The antibody described here had to grip a surface of mixed character. The site lies mostly on helices of the target, a bacterial rhodanese domain-containing protein. Small apolar patches sit there among charged and polar side chains, and a loop near the start of the chain adds an exposed aromatic residue between two acids. A binder must fill the greasy patches without burying unpaired charge, and must meet the polar groups with suitable partners.

Target sequence: MEFEITVIEAFERMQKSEELQLLDLRPAQDFQKKSIPGFVNLPMSELSAELGQLGGKKTTLLLCEDGSKSHQARVLLEACGYPSLVIRGGMKDWEGIIEPALGDI

Starting binder, heavy-chain and light-chain variable domains: VH: EVQLQQSGPELEKPGASVKISCMASGYTSTSVLYNWVKQSNGKSLEWIGNIYTGNDNIRYNQKFKDKATLTVDKSSSTAYMQLKSLTSEDSAVYYCAREDFDGSDGDPLEYWGQGTSVTVSS VL: DIVMTQSPATLSVTPGDRVSLSCRASQSVALDLHWYQQKSHESPRLLIKYASQSVIPSRFSGSGSGSDFTLSINSVEPEDVGVYYCQNLGRTPYTFGSGTKLEIK

Predicted starting complex, target first:
Amino acid sequence: MEFEITVIEAFERMQKSEELQLLDLRPAQDFQKKSIPGFVNLPMSELSAELGQLGGKKTTLLLCEDGSKSHQARVLLEACGYPSLVIRGGMKDWEGIIEPALGDI
Amino acid sequence: EVQLQQSGPELEKPGASVKISCMASGYTSTSVLYNWVKQSNGKSLEWIGNIYTGNDNIRYNQKFKDKATLTVDKSSSTAYMQLKSLTSEDSAVYYCAREDFDGSDGDPLEYWGQGTSVTVSS
Amino acid sequence: DIVMTQSPATLSVTPGDRVSLSCRASQSVALDLHWYQQKSHESPRLLIKYASQSVIPSRFSGSGSGSDFTLSINSVEPEDVGVYYCQNLGRTPYTFGSGTKLEIK
């Protein structure tokens, strides 16, 4: 079973309108400065308290700054019954790979 | 600071059951994940399972699914593990552990109980 | 089940040495690996979470991803005597290695 997907794969799945839950685990301050459309902010510090309210069995894609802290979230989500994947490289890879491919500057 | 106090040592006969408690104090989160671990003398650690208190979701190591039952009592902030049909192979020290966000940096810290010794006599 | 293989089984060192402990998973666990220290008569203590995130700043560091992981102690002190365990967090059961016993001299 894969624990991670690349930003390219995440982008492709989002473009296909798959039923995905998109969580941005960064602090609210960072989310407010820059966020990816479709992501909902659920900071890592609030995650355990709020997981009981997530519905359905949709695959959750987990975004953090560089992908490393999202592994902790994946383990917790899995233990709570929510299938999830880490977006490898996080916001840094999104900015470095996806945004240039879209022509954003 | 979060502290986990486990129930005291158990001496039991084969075929009996025991229920080990793990009471949390000093915590800030009520929806947390408890893990249970077995340590046999001279052997490595074995993960038994975990329980998330927010929705009572439980995951067991398949090895222990017919041996252990995990429960929580949210009103007393106590996690429990019951071991049934005890044999000498169940003689071990059992630990509970939980993550909690009482660290000042917003990262969870991991806290362990002191361990509960279970001895099954022949 | 993912088998976690630790080597060496015992490591005898002189205070001040830099040492490395190996943990190998039978299949990839990505970054989902913890390192624990257990001193005599104590509960295990988490040192490193998710391969490289140090819980205790100072002499302990972790590296690796996938199936090969290393715990490094950059200057061993006498209080480091104990057994060191790695744990798979990638997939249940969350298996432990058999441990590396660190001893002085």

Residues are numbered sequentially along each chain, not by an antibody scheme. All of what follows is computed, structures and outcomes alike: a structure prediction model's judgment of the interface, not an assay, stands behind every verdict.

In the starting model, heavy-chain Tyr52 lay against target Leu51 and Cys80 and hydrogen-bonded to the backbone of Ser48. Heavy-chain Asn55, Asn57 and Arg59 bonded to the backbones of Cys80, Ala79 and Glu78. Heavy-chain Asp107 formed a salt bridge with Lys69. On the light chain, Asp32 paired with Arg74 and His71, Tyr50 covered His71, Gln72 and Val75, and Ala30 touched Phe3. Each candidate below changed the working design, meaning the best one found up to that point.

## Candidate 1: heavy-chain 59, light-chain 28 and 29

For the variant with heavy-chain p.Arg59Met and light-chain p.Ser28Arg and p.Val29Ile, the interface with the target was predicted to bind no differently. The working design was kept.

Arg59 had hydrogen-bonded to the backbone of target Glu78; Met59 instead lay against Glu78 and Ala79. Light-chain residues 28 and 29 stayed at the fringe, near Phe3, before and after. The apolar methionine probably repaid in packing what was lost in hydrogen bonding.

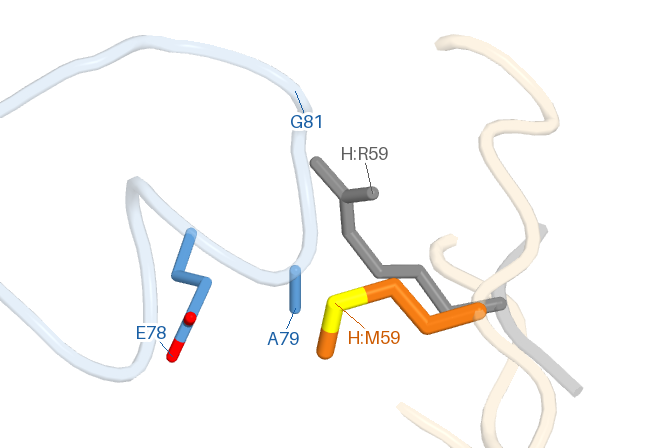
Heavy-chain p.Arg59Met beside target Glu78, Ala79 and Gly81, with the old side chain in gray, the new one in orange and target residues in blue. Each close-up shows one of several predicted models, with close polar atoms joined by dashes; the discussion ignores those that don't recur across predictions.

## Candidate 2: heavy-chain 107, light-chain 30 and 91

If the working design was edited by heavy-chain p.Asp107Glu and light-chain p.Ala30Ile and p.Arg91Val, it was predicted to bind the target just as strongly. Nothing was carried forward.

Glu107 kept the negative charge but lost the salt bridge with target Lys69, and heavy-chain Tyr52 lost its bond to the Ser48 backbone. Meanwhile Ile30 reached Phe3, Glu4 and His71, where Ala30 had met Phe3 alone, and Val91 moved from Met1 to Phe3. The larger apolar surface of isoleucine may have offset the polar losses.

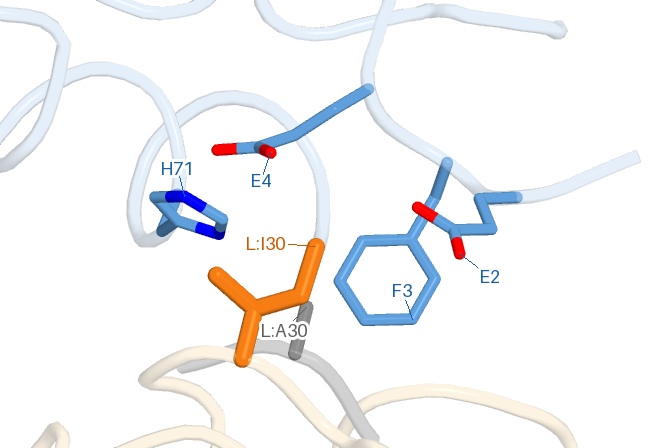
Light-chain p.Ala30Ile near target Glu2, Phe3, Glu4 and His71.

## Candidate 3: heavy-chain 106 and 108, light-chain 28

Adding heavy-chain p.Gly106Ser and p.Pro108Ile and light-chain p.Ser28Gly to the binder should, by prediction, have made binding no different. The working design stood.

Ser106 gained contact with target Met44, where Gly106 had only come near Ser45. Ile108 covered Gln72 much as Pro108 had, and Gly28 remained peripheral. The salt bridge from heavy-chain Asp107 to Lys69 disappeared, again without a predicted penalty, which suggests that this exposed charge pair contributed little or was made up for elsewhere.

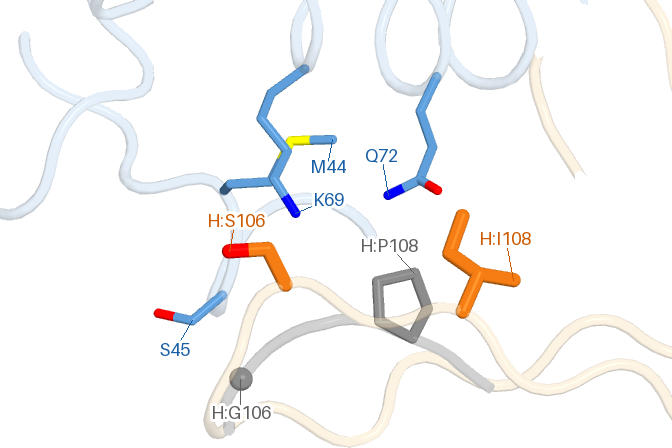
Heavy-chain p.Gly106Ser and p.Pro108Ile near target Met44, Ser45, Lys69 and Gln72.

## Candidate 4: heavy-chain 29 and 57, light-chain 53

Heavy-chain p.Ser29Phe and p.Asn57Arg with light-chain p.Gln53Ser made predicted binding plainly weaker. The substitutions were dropped.

Asn57 had bonded to the backbone of target Ala79 and rested on Cys80. Arg57 kept both contacts and added a bond to the Glu78 backbone and packing on Gly81. Phe29 touched nothing, as Ser29 had, while Ser53 gave up a marginal approach to Ser68. Tyr52 lost its bond to the Ser48 backbone, but similar losses had gone unpunished in an earlier candidate, so the contacts do not really explain the decline.

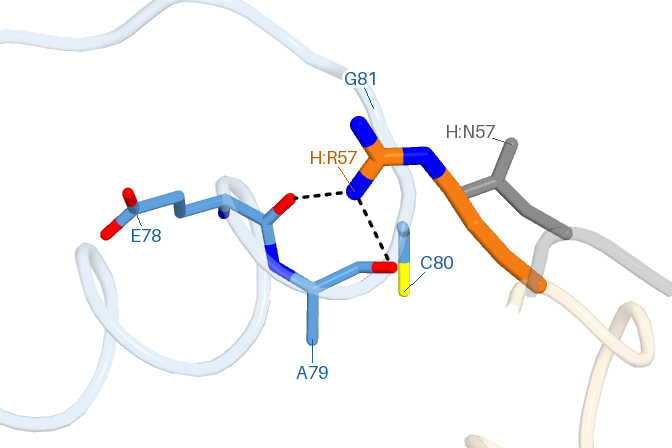
Heavy-chain p.Asn57Arg near target Glu78, Ala79, Cys80 and Gly81.

## Candidate 5: heavy-chain 52 and 107, light-chain 32

It would seem, from the prediction, that heavy-chain p.Tyr52Leu and p.Asp107Arg with light-chain p.Asp32Lys left affinity for the target far lower. The working design did not change.

The model found no arrangement it could trust, so there were no new contacts to read. The old ones show what was at stake: Tyr52 on Leu51 and Cys80, Asp107 paired with Lys69, and Asp32 paired with Arg74. Two of the substitutions replaced an acid with a base beside a basic target residue, and repulsion between like charges is a likely contributor. The share of each change remains unknown.

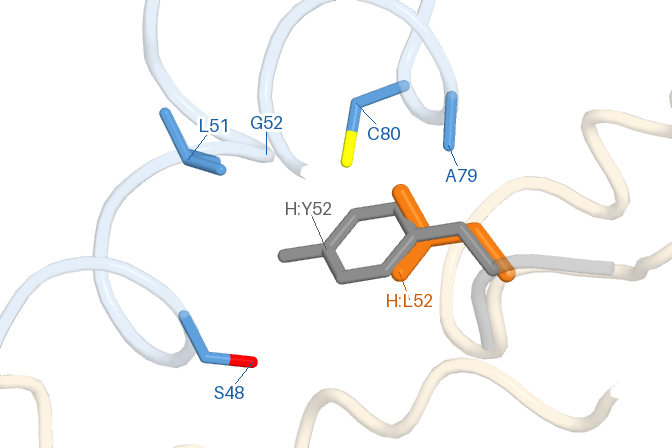
Heavy-chain p.Tyr52Leu, laid onto the earlier design's pose, near target Ser48, Leu51, Gly52, Ala79 and Cys80.

## Candidate 6: heavy-chain 57 and 108, light-chain 91

Engineered into the working design, heavy-chain p.Asn57Trp and p.Pro108Tyr and light-chain p.Arg91Trp were predicted to loosen binding to the target severely. None was retained.

Again no dependable pose emerged. Before the change, Asn57 had bonded to the Ala79 backbone and packed on Cys80, Pro108 had covered Gln72, and Arg91 had lain on Met1. All three replacements were large aromatics, and their bulk may have been too much for the space available, though the model does not show which one mattered.

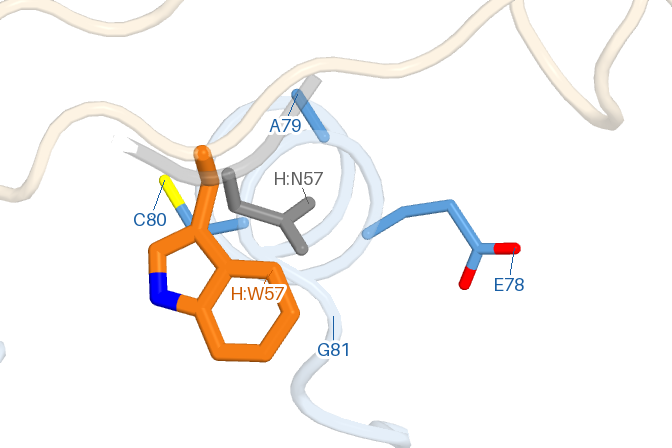
Heavy-chain p.Asn57Trp near target Glu78, Ala79, Cys80 and Gly81.

## Candidate 7: heavy-chain 59, light-chain 32 and 89

For the variant with heavy-chain p.Arg59Gln and light-chain p.Asp32Trp and p.Leu89Phe, the interface was predicted to bind no differently. The working design remained in place.

Trp32 gave up the salt bridge between Asp32 and target Arg74, but spread over Phe3, Glu4, His71, Arg74 and Val86 and bonded to the His71 backbone. Phe89 still met Val75, though the bond from residue 89's own backbone to Arg74 was lost. Gln59 rested on Ala79 instead of bonding to Glu78. Broad aromatic contact probably stood in for the lost charge pair.

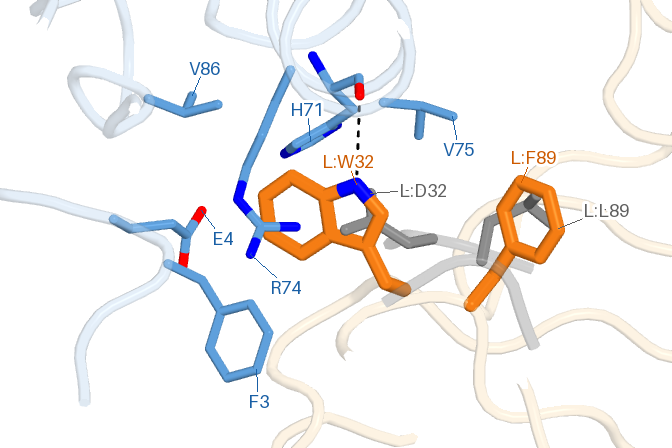
Light-chain p.Asp32Trp and p.Leu89Phe near target Phe3, Glu4, His71, Arg74, Val75 and Val86.

## Candidate 8: heavy-chain 31, light-chain 30 and 53

If the working design was edited by heavy-chain p.Ser31Tyr and light-chain p.Ala30Gly and p.Gln53Glu, it was predicted to bind the target less strongly, by a plain margin. It was not adopted.

Tyr31 packed on target Ser48 and Ala49, where Ser31 had only approached Ser48. Glu53 formed a salt bridge with Lys69 and a hydrogen bond with Gln72, both absent before. Only Gly30 lost ground, slipping away from Phe3. On balance the contacts had grown, so they do not account for the result; an added contact is no guarantee of a better predicted interface.

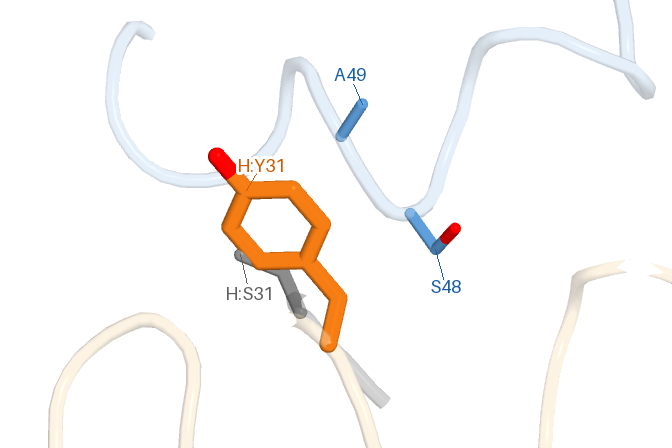
Heavy-chain p.Ser31Tyr near target Ser48 and Ala49.

## Candidate 9: heavy-chain 57, light-chain 91 and 94

Adding heavy-chain p.Asn57Asp and light-chain p.Arg91Ser and p.Tyr94Arg should, by prediction, have made binding plainly weaker. The working design was left as it was.

Asp57 still rested on target Cys80 but no longer bonded to the Ala79 backbone. Ser91 shifted from Met1 to Phe3, and Arg94 stayed marginal, near Val75 and Ala79. The Asp107 salt bridge with Lys69 and the bond from the Leu89 backbone to Arg74 also vanished. Losing the neutral amide of Asn57 may have cost a useful polar contact, but the three changes cannot be separated.

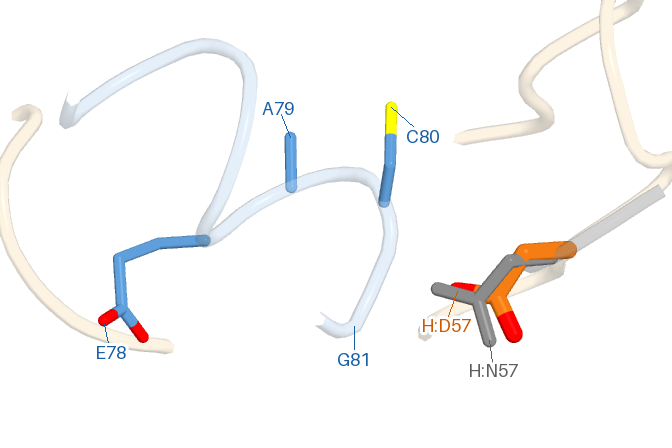
Heavy-chain p.Asn57Asp near target Glu78, Ala79, Cys80 and Gly81.

## Candidate 10: heavy-chain 50 and 52, light-chain 28

Heavy-chain p.Asn50Arg and p.Tyr52Glu with light-chain p.Ser28Arg made predicted binding much weaker. The working design was unchanged.

No reliable pose was obtained. Tyr52 had been packed on target Leu51 and Cys80, while Asn50 sat close to Ala79 and Ser28 near Phe3. A charged glutamate is poorly suited to an apolar patch, which probably contributed. Arg28 had appeared before in a candidate with no predicted loss, so it is a less likely culprit.

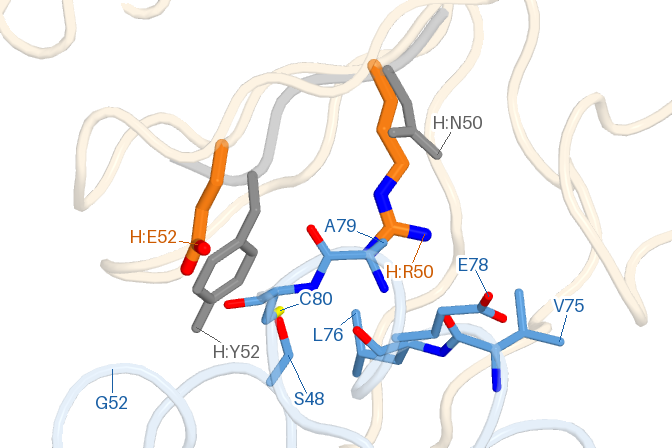
Heavy-chain p.Tyr52Glu and p.Asn50Arg, laid onto the earlier design's pose, near target Ser48, Gly52, Val75, Leu76, Glu78, Ala79 and Cys80.

## Candidate 11: heavy-chain 31 and 99, light-chain 50

It would seem, from the prediction, that heavy-chain p.Ser31Asn and p.Glu99Met with light-chain p.Tyr50Thr left affinity for the target plainly higher. All three were carried forward in a new working design.

Asn31 hydrogen-bonded to the backbone of target Ser48, which Ser31 had only approached. Thr50 exchanged Tyr50's packing on His71, Gln72 and Val75 for a hydrogen bond to Gln72, and light-chain Gln53 also bonded to Gln72. Residue 99 touched no target residue either way, and the Asp107 salt bridge was absent. Better-matched polar partners may explain the gain, though no single substitution can claim it.

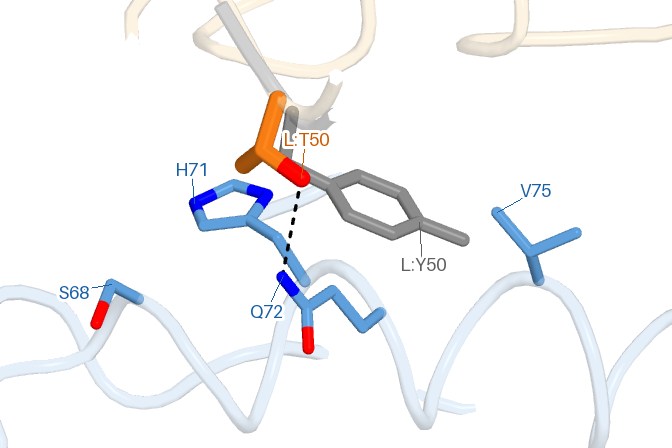
Light-chain p.Tyr50Thr near target Ser68, His71, Gln72 and Val75.

## Candidate 12: heavy-chain 52, light-chain 90 and 91

Engineered into the working design, heavy-chain p.Tyr52Arg and light-chain p.Gly90Arg and p.Arg91Tyr were predicted to loosen binding to the target severely. The working design held.

The model gave no credible pose. In the working design Tyr52 packed on target Leu76 and Cys80 and bonded to the Ser48 backbone, Gly90 bonded through its own backbone to Arg74, and Arg91 touched Met1 and Phe3. Arg90 would have brought a positive charge near Arg74, a plausible source of repulsion, but the separate effects are not known.

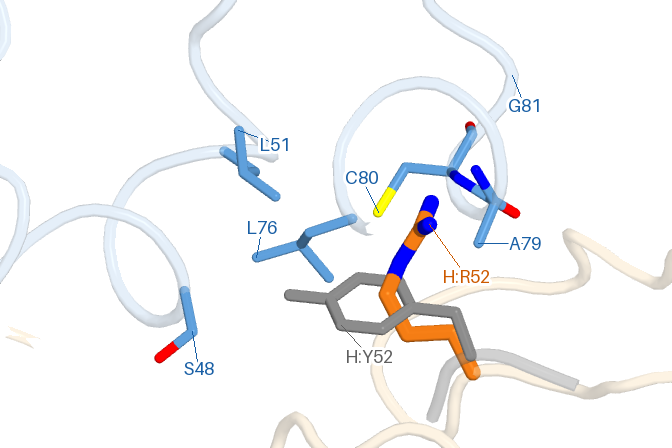
Heavy-chain p.Tyr52Arg, laid onto the earlier design's pose, near target Ser48, Leu51, Leu76, Ala79, Cys80 and Gly81.

## Candidate 13: heavy-chain 50, 59 and 104

For the variant with heavy-chain p.Asn50Phe, p.Arg59Ser and p.Ser104Glu, the interface with the target was predicted to bind better, by a plain margin. All three joined the working design.

Phe50 packed on target Ala79, which Asn50 had only neared. Ser59 lost Arg59's contacts with Glu78, and Glu104 touched nothing. Elsewhere, Tyr52 reached Ala79 but lost its bond to the Ser48 backbone, and light-chain Arg91 bonded to the Glu2 backbone. Added apolar contact at Ala79 may have helped.

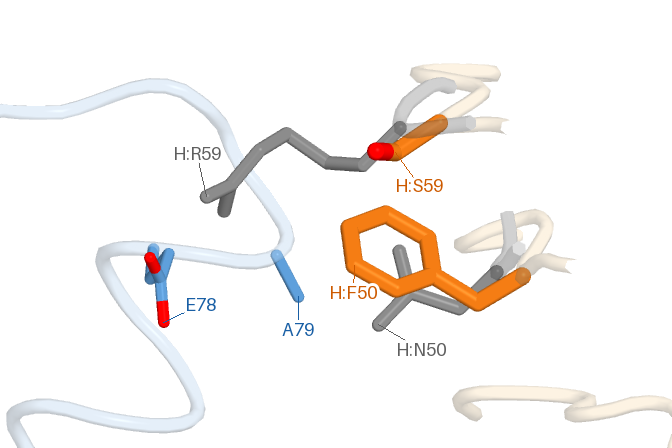
Heavy-chain p.Arg59Ser and p.Asn50Phe near target Glu78 and Ala79.

## Candidate 14: heavy-chain 55 and 106, light-chain 91

If the working design was edited by heavy-chain p.Asn55Thr and p.Gly106Ser and light-chain p.Arg91Leu, it was predicted to bind the target less strongly, again by a plain margin. The substitutions were discarded.

By this stage Arg91 formed a salt bridge with target Glu78 and bonded to the Glu2 backbone. Leu91 kept only the packing on Met1 and Phe3. Thr55 lost Asn55's bond to the Cys80 backbone, and Ser106 lost touch with the target. Leucine cannot pair with an acid, so the lost charge partner is a reasonable part of the explanation, alongside the change at residue 55.

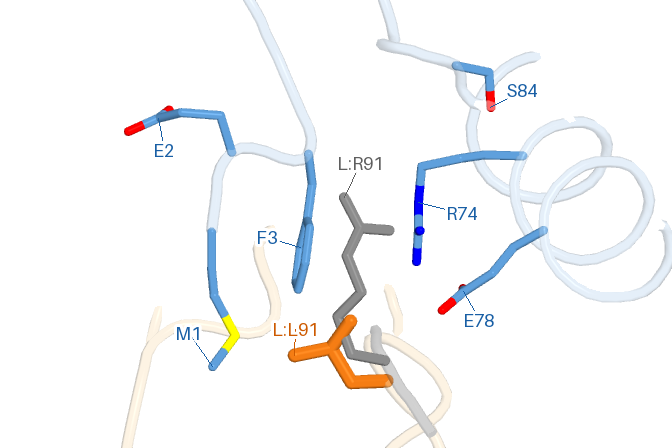
Light-chain p.Arg91Leu near target Met1, Glu2, Phe3, Arg74, Glu78 and Ser84.

## Candidate 15: heavy-chain 50, light-chain 30 and 93

Adding heavy-chain p.Phe50Asn and light-chain p.Ala30Gly and p.Pro93Gly should, by prediction, have made binding plainly tighter. All three were carried forward, which returned heavy-chain residue 50 to its original asparagine.

Asn50 lost Phe50's packing on target Ala79, and Gly30 lost Ala30's contacts with Phe3 and Glu4. Residue 93 touched nothing before or after. In compensation, light-chain Ile2 and Asp32 packed on Phe3, and the Leu31 backbone bonded to His71. Smaller side chains may have let neighboring residues settle closer, but the contacts do not prove it.

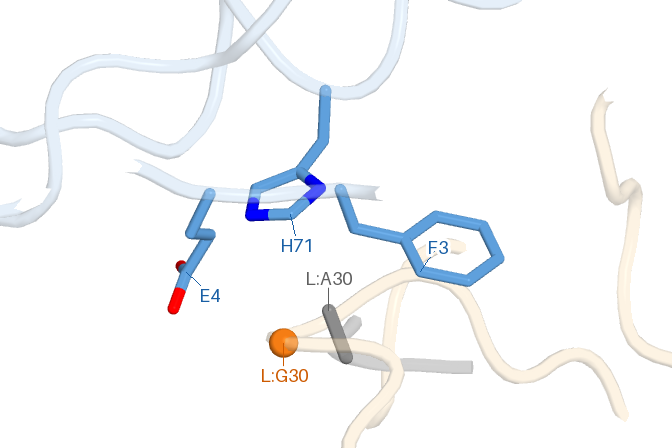
Light-chain p.Ala30Gly near target Phe3, Glu4 and His71.

## Candidate 16: heavy-chain 101, light-chain 29 and 91

Heavy-chain p.Phe101Met with light-chain p.Val29Trp and p.Arg91Ala made predicted binding much weaker. The working design was retained.

Here the whole pose shifted. Arg91 had held target Glu78 in a salt bridge and bonded to the backbones of Glu2 and Ser84; Ala91 kept only a backbone bond to Arg74. Met101 left Leu76 for Ser48 and Ala49, Trp29 left Phe3 for His71, and Tyr52 lost Leu51 and Leu76. Alanine's lack of charge probably contributed, though all three changes may have mattered.

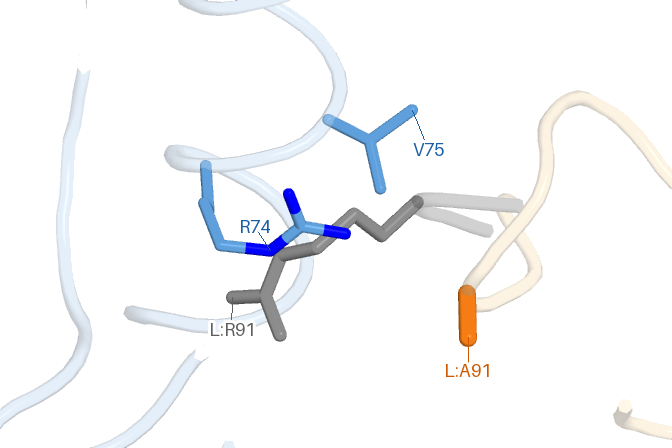
Light-chain p.Arg91Ala near target Arg74 and Val75, with the old binder laid onto the new pose.

## Candidate 17: heavy-chain 52 and 106, light-chain 30

It would seem, from the prediction, that heavy-chain p.Tyr52Glu and p.Gly106Ile with light-chain p.Gly30Ala left affinity for the target far lower. None was kept.

No trustworthy pose resulted. Tyr52 had lain across target Leu51, Leu76 and Cys80, Gly106 near Met44 and Ser45, and Gly30 near Glu4 and His71. Placing a negative charge in Tyr52's apolar surroundings is the likeliest single problem, but the candidate does not isolate it.

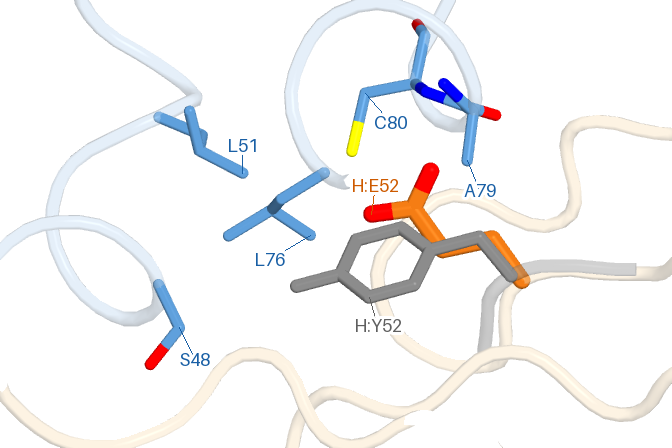
Heavy-chain p.Tyr52Glu, laid onto the earlier design's pose, near target Ser48, Leu51, Leu76, Ala79 and Cys80.

## The best design

The best design overall was candidate 15, predicted to bind far better than the starting binder. It differs from the start by heavy-chain p.Ser31Asn, p.Arg59Ser, p.Glu99Met and p.Ser104Glu, and light-chain p.Ala30Gly, p.Tyr50Thr and p.Pro93Gly.

Final binder, heavy-chain and light-chain variable domains: VH: EVQLQQSGPELEKPGASVKISCMASGYTSTNVLYNWVKQSNGKSLEWIGNIYTGNDNISYNQKFKDKATLTVDKSSSTAYMQLKSLTSEDSAVYYCARMDFDGEDGDPLEYWGQGTSVTVSS VL: DIVMTQSPATLSVTPGDRVSLSCRASQSVGLDLHWYQQKSHESPRLLIKTASQSVIPSRFSGSGSGSDFTLSINSVEPEDVGVYYCQNLGRTGYTFGSGTKLEIK

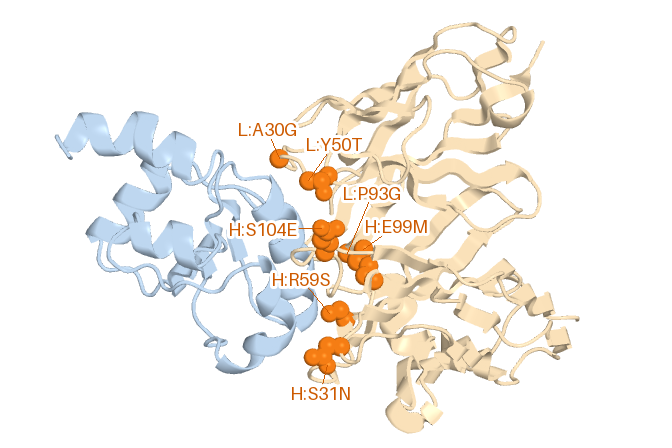
The whole final complex, target in pale blue and binder in pale orange, with side chains that differ from the start shown as orange spheres.

## What this target wants from a binder

The predictions favor an aromatic side chain at heavy-chain 52, where tyrosine covers target Leu51, Leu76 and Cys80. Leucine, arginine and glutamate there all appeared in candidates that fared far worse, although always with other changes. They also favor keeping asparagine at heavy-chain 57, bonded to the Ala79 backbone: arginine, aspartate and tryptophan each accompanied a decline. Asparagine at heavy-chain 55 looks useful, with less certainty, since its bond to Cys80 was once lost without cost.

On the light chain, arginine at 91 became more valuable as the design changed. Valine was tolerated when Arg91 merely touched Met1, but once it paired with Glu78, leucine and alanine both accompanied losses. Position 32 suits an acid facing Arg74, or a broad aromatic; lysine came with a collapse.

Other positions are more forgiving. Heavy-chain 59 accepted methionine, glutamine and serine, and the Asp107 salt bridge with Lys69 was lost more than once without harm. Glycine at light-chain 30 appeared in both a weaker and a stronger candidate, so its value depends on its surroundings or its companions.

The predictions advise against charge on the apolar helix patch, against new positive charge near Arg74 and Lys69, and against large aromatics in tight places such as heavy-chain 57. They also caution against counting contacts alone, since some candidates gained them and still fared worse.